# Side-chain replacements in a nanobody against a YdhG-like protein

The target was a YdhG-like domain-containing protein from Arthrobacter, possibly a single domain of it. The site comprised a C-terminal helix, a neighbouring hydrophobic turn and the N-terminus. All structures and outcomes were computed from models of the interface rather than measured.

Target sequence: MNEPSPAVDTLLERSDHPLRTTIMFLRTSILALPLPLGEHVKWNAPSYTHEGEDRVTFNLRPVDRVQLVLHRGAAVRDDVGTFVFADPSGLLAPITADRGTVGFTDLDDARAKQERFDALLLAWLQA

Starting nanobody (VHH), 113 residues: EVQLVESGGGVVQPGGSLRLSCVASRILGEYSFIAWYRQTPGNQRDWLATILGSSLTVYADSVKGRFTVSRDNAKNTVYLQMNSLRPEDTALYYCRDNRRGYWGQGTLVTVSS

Numbering is sequential, and residues belong to the binder unless marked as the target's. Initially, CDR1 and CDR2 lay along the target helix, framework Y37 and W47 covered target P34, and CDR3 N98 hydrogen-bonded to the backbone of target A32. Each variant was compared with the best design so far, termed the parent sequence, and only improvements were carried forward.

## F33L/L56P

Introducing F33L/L56P was predicted to improve binding, and this variant became the parent sequence. In CDR1, F33 had rested against target L33, P34 and D118, whereas the smaller leucine touched target A32. In CDR2, proline gave up the contacts of L56 with target E115, R116 and A119, but G53 and S54 gained hydrogen bonds to target E115. These may have compensated, although neither replacement was isolated.

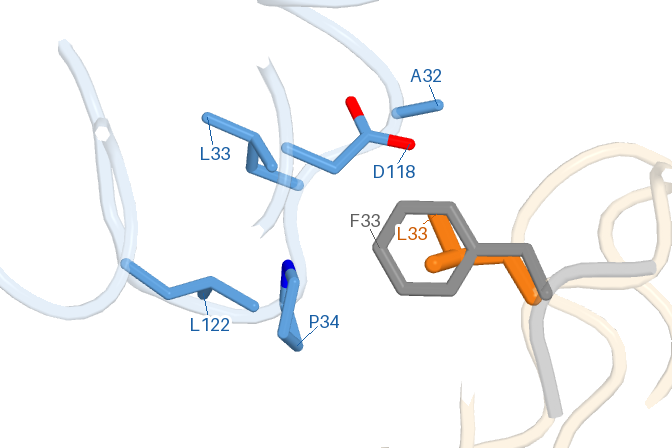
F33L near target A32, L33, P34 and D118, with the old side chain gray, the new one orange and target residues blue. Throughout, dashed lines are the polar contacts of just the one model drawn; the text follows the consensus of the predictions, so the two can differ.

## G53Q/S55F

The G53Q/S55F variant performed worse than the parent sequence in the prediction. Both CDR2 positions had hydrogen-bonded to target E115. In a shifted pose, Q53 found no stable partner, while F55 lay against target D87, P88, A119, L120 and A123. The new packing apparently did not repay the loss of the loop's hydrogen bonds.

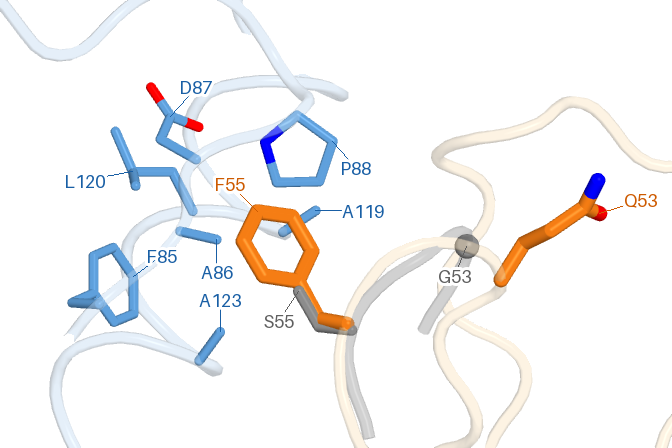
G53Q/S55F near target D87, P88 and A123, with the old binder laid onto the new pose.

## Y31I/S55G/R99S

There was reason to expect much weaker binding from Y31I/S55G/R99S, for which no reliable pose emerged. Y31 had only grazed the target, but S55 had hydrogen-bonded to target E115, and R99 in CDR3 had formed a salt bridge with target D118. Removing both polar side chains was a plausible cause.

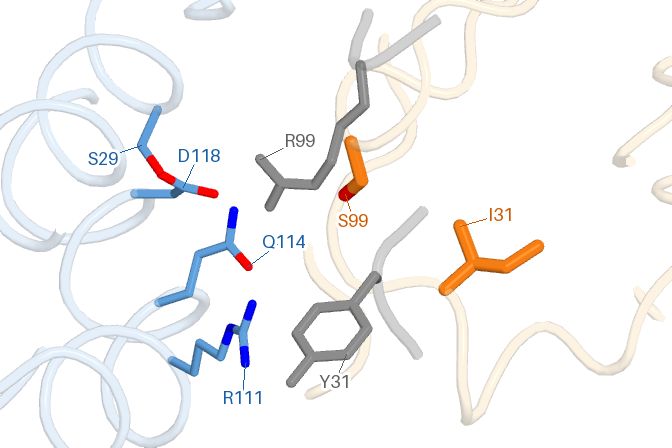
Y31I and R99S near target R111, Q114 and D118.

## R99N

R99N alone was predicted to weaken binding. Arginine had lain against target Q114 while pairing with target D118; the shorter, neutral asparagine touched target E115 instead. The pose shifted and backbone hydrogen bonds from CDR2 were lost, suggesting that arginine helped to position the whole binder.

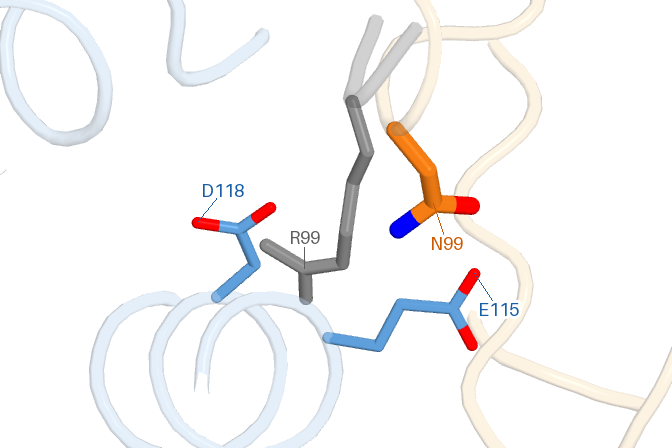
R99N near target E115 and D118, with the old binder laid onto the new pose.

## L52F/S54N/R96K

The modelled L52F/S54N/R96K variant fared far worse than the parent sequence and could not be placed with confidence. L52 had contacted target A119, S54 had hydrogen-bonded to target E115, and R96 had merely brushed target M1. Larger CDR2 residues may have crowded the helix, but their effects could not be separated.

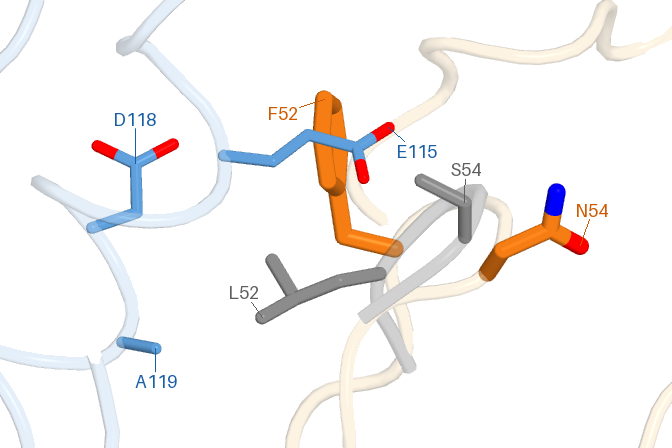
L52F and S54N laid onto the earlier pose, near target E115, D118 and A119.

## Y31P

Y31P was expected to make binding neither stronger nor weaker. Tyrosine had made only glancing contact with target R111 and Q114, and proline remained marginally in touch with the latter. The aromatic ring therefore seemed dispensable at this CDR1 position.

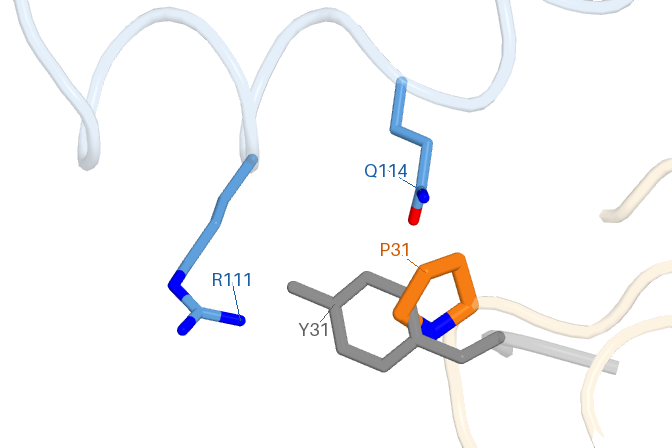
Y31P near target R111 and Q114.

## L52I/S54T

With L52I/S54T introduced, predicted binding stayed about the same. Isoleucine extended the contact at position 52 from target A119 to E115 and D118, and threonine preserved the hydrogen bonding of serine to target E115, although G53 lost its own. Conserving the aliphatic and hydroxyl chemistry probably made the pair tolerable.

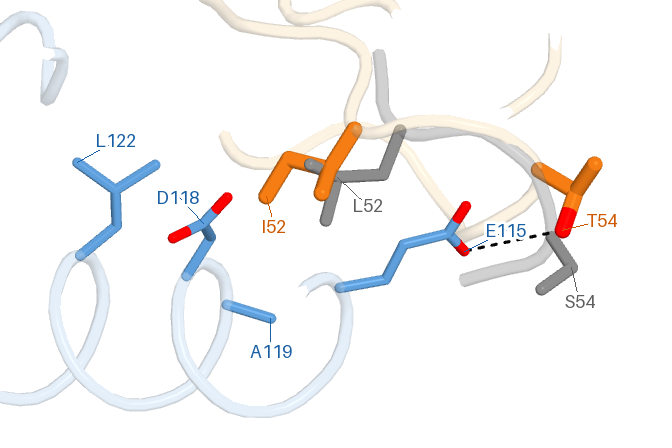
L52I/S54T near target E115, D118 and A119.

## G101Y

The G101Y variant was computed to perform on par with the parent sequence. Where this CDR3 glycine had lacked any persistent contact, tyrosine reached target M1, while R99 lost its packing against target Q114. Added contact with a potentially mobile terminus brought no evident net gain.

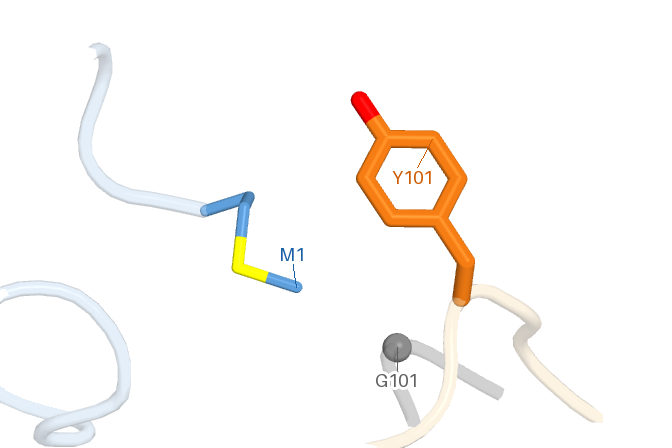
G101Y beside target M1.

## Y31P/S54R/P56L

There was reason to expect stronger binding from Y31P/S54R/P56L, which became the new parent sequence. P31 settled against target Q114, the restored L56 met target E115 and A119, and L52 regained target D118. R54 made no lasting contact, so the S54 hydrogen bonds to target E115 were not essential. Better packing may have outweighed their loss, but no single replacement could be credited; Y31P alone had been neutral.

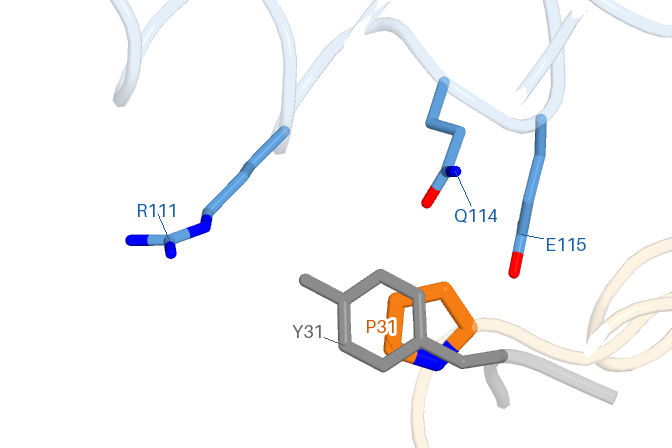
Y31P near target R111, Q114 and E115.

## L33F/V58Y/R99N

Introducing L33F/V58Y/R99N was predicted to weaken binding greatly, leaving no credible pose. In the parent sequence, L33 contacted target D118, V58 in CDR2 covered target A119 and L122, and R99 bonded to target Q114 and D118. Since R99N had already been unfavorable alone, the aromatic replacements could not be judged individually.

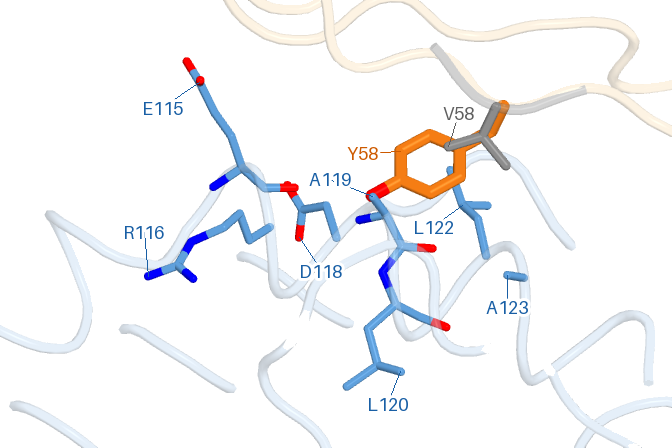
V58Y laid onto the earlier pose, near target A119, L122 and A123.

## R99L

The R99L variant performed far worse than the parent sequence in the prediction, with no dependable pose. Leucine could supply neither the hydrogen bond to target Q114 nor the salt bridge to target D118. Together with R99N, this suggested a need for a long, positively charged side chain.

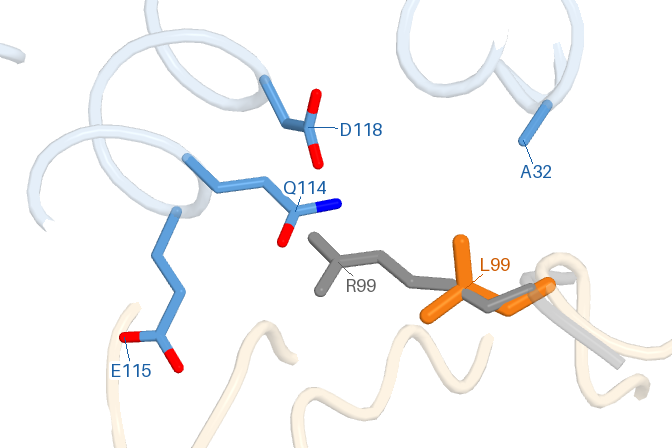
R99L near target Q114, E115 and D118.

## L52F/V58P

Much weaker binding was expected from L52F/V58P, and its pose was unresolved. L52 had fitted against target E115, D118 and A119, and V58 against target A119 and L122. Phenylalanine may have been too bulky, or proline may have distorted the strand leaving the CDR2 loop.

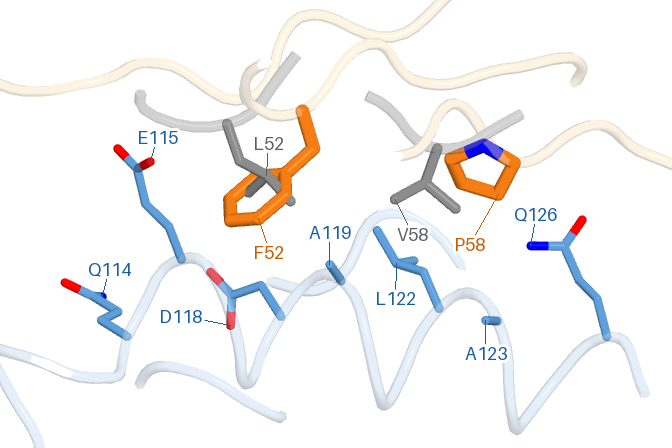
L52F/V58P near target D118, A119 and L122.

## L33Y

With L33Y introduced, predicted binding fell sharply and no convincing pose remained. Leucine had lain against target D118, beside the hydrophobic turn. Because the starting design accommodated phenylalanine here, size alone was an incomplete explanation; the tyrosine hydroxyl may have been hard to bury.

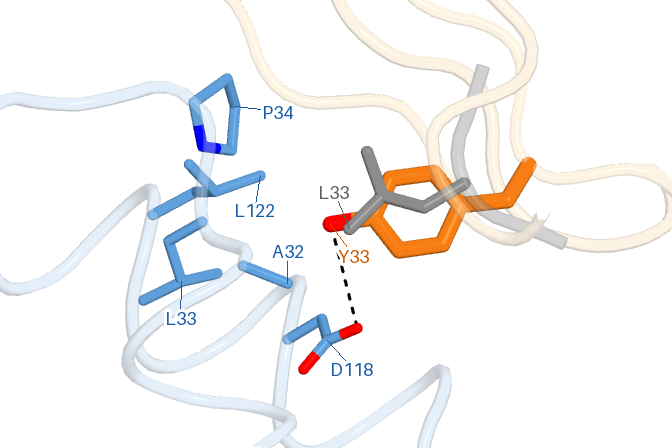
L33Y near target L33, P34, D118 and L122.

## P31G/L52R

The modelled P31G/L52R variant fared far worse than the parent sequence and lacked a reliable pose. Glycine removed the ring that had touched target Q114 and may have loosened CDR1. Arginine, despite nearby acidic residues, may have fitted poorly where L52 had covered target A119. Either replacement could have been responsible.

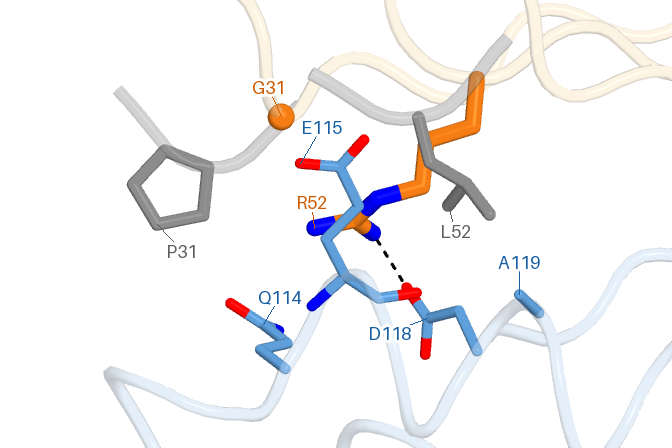
P31G/L52R near target Q114, E115, D118 and A119.

## P31Y/V58F/R99L

There was reason to expect much weaker binding from P31Y/V58F/R99L, which could not be confidently placed. The replacements altered the residues facing target Q114, A119 and L122 and removed the salt bridge to target D118. R99L alone had produced a similar result, obscuring the effects of its companions.

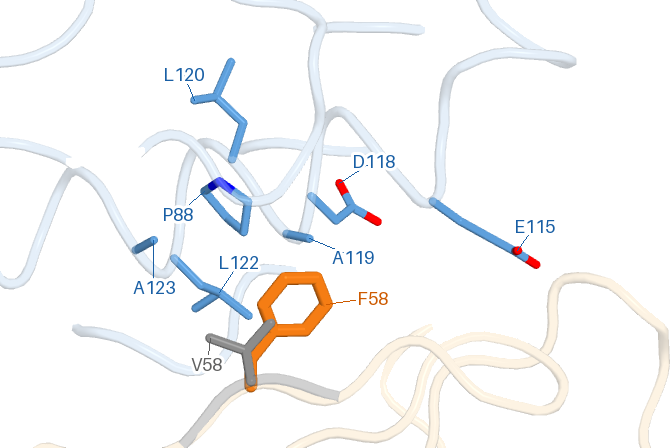
V58F laid onto the earlier pose, near target A119, L122 and A123.

## L52D/R99L

Introducing L52D/R99L was predicted to weaken binding greatly, again without a credible pose. Aspartate put a negative charge where leucine had contacted target E115 and D118. Repulsion was plausible, but the loss of R99 could have accounted for the result by itself.

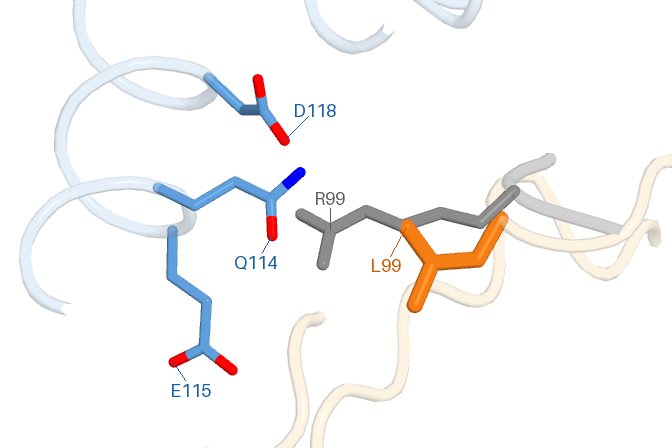
R99L laid onto the earlier pose, near target Q114, E115 and D118.

## V58F

The V58F variant was computed to perform far better than the parent sequence and succeeded it. Phenylalanine kept the contacts of valine with target A119 and L122 and also reached target A123. W47 and T50 released target L122, T50 moved onto target P34, and L56 left target A119. The ring probably covered this nonpolar helix face more fully, a benefit that R99L had likely masked in P31Y/V58F/R99L.

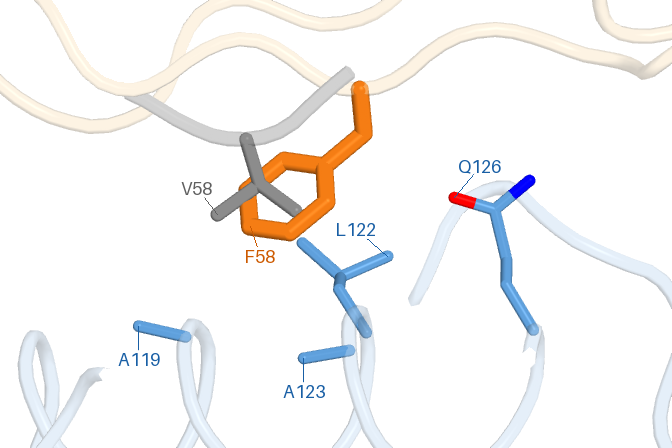
V58F against target A119, L122 and A123.

## L33K

Much weaker binding was expected from L33K, for which no trustworthy pose was found. Leucine had only lightly touched target A32, L33, P34, D118 and L122, so lost contacts explained little. As with tyrosine, burying a polar group in these largely hydrophobic surroundings may have been costly, even with an aspartate nearby.

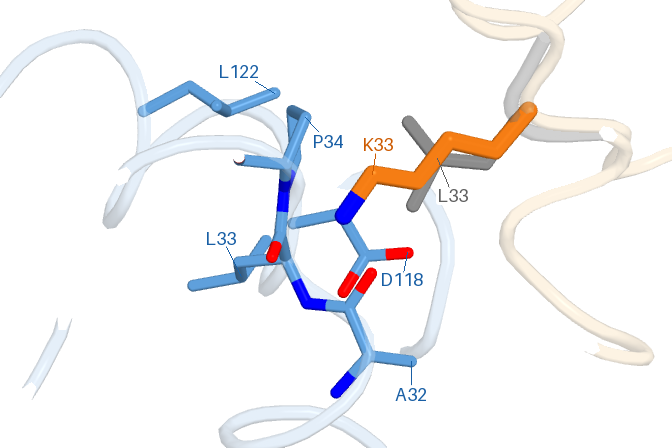
L33K laid onto the earlier pose, near target L33, P34, D118 and L122.

## The final design and the preferences of the target

The best design carried Y31P/F33L/S54R/V58F, with position 56 back at leucine. It was predicted to bind far better than the starting nanobody, through a confidently modelled interface.

Final sequence: EVQLVESGGGVVQPGGSLRLSCVASRILGEPSLIAWYRQTPGNQRDWLATILGRSLTFYADSVKGRFTVSRDNAKNTVYLQMNSLRPEDTALYYCRDNRRGYWGQGTLVTVSS

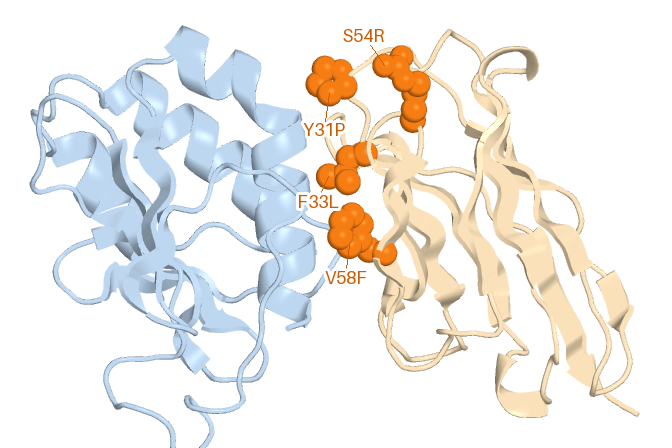
The final complex, with the target pale blue, the binder pale orange and side chains differing from the start as orange spheres.

The predictions favored a binder that combined nonpolar coverage of the helix with a charged anchor. The clearest preferences were phenylalanine at position 58, over target A119, L122 and A123, and arginine at position 99, against target Q114 and D118. Position 52 suited leucine or isoleucine, and position 33 a hydrophobic residue such as leucine, while position 31 accepted proline or tyrosine. Positions that were never varied completed the interface: Y37, W47 and T50 covered target P34, N98 bonded to the backbone of target A32, and the Y59 backbone bonded to target Q126.

The predictions argued against replacing R99 with a neutral residue and against tyrosine or lysine at position 33. Aromatic or charged residues at position 52, and larger residues at positions 53 and 55, also appeared best avoided, although these were examined only in combination.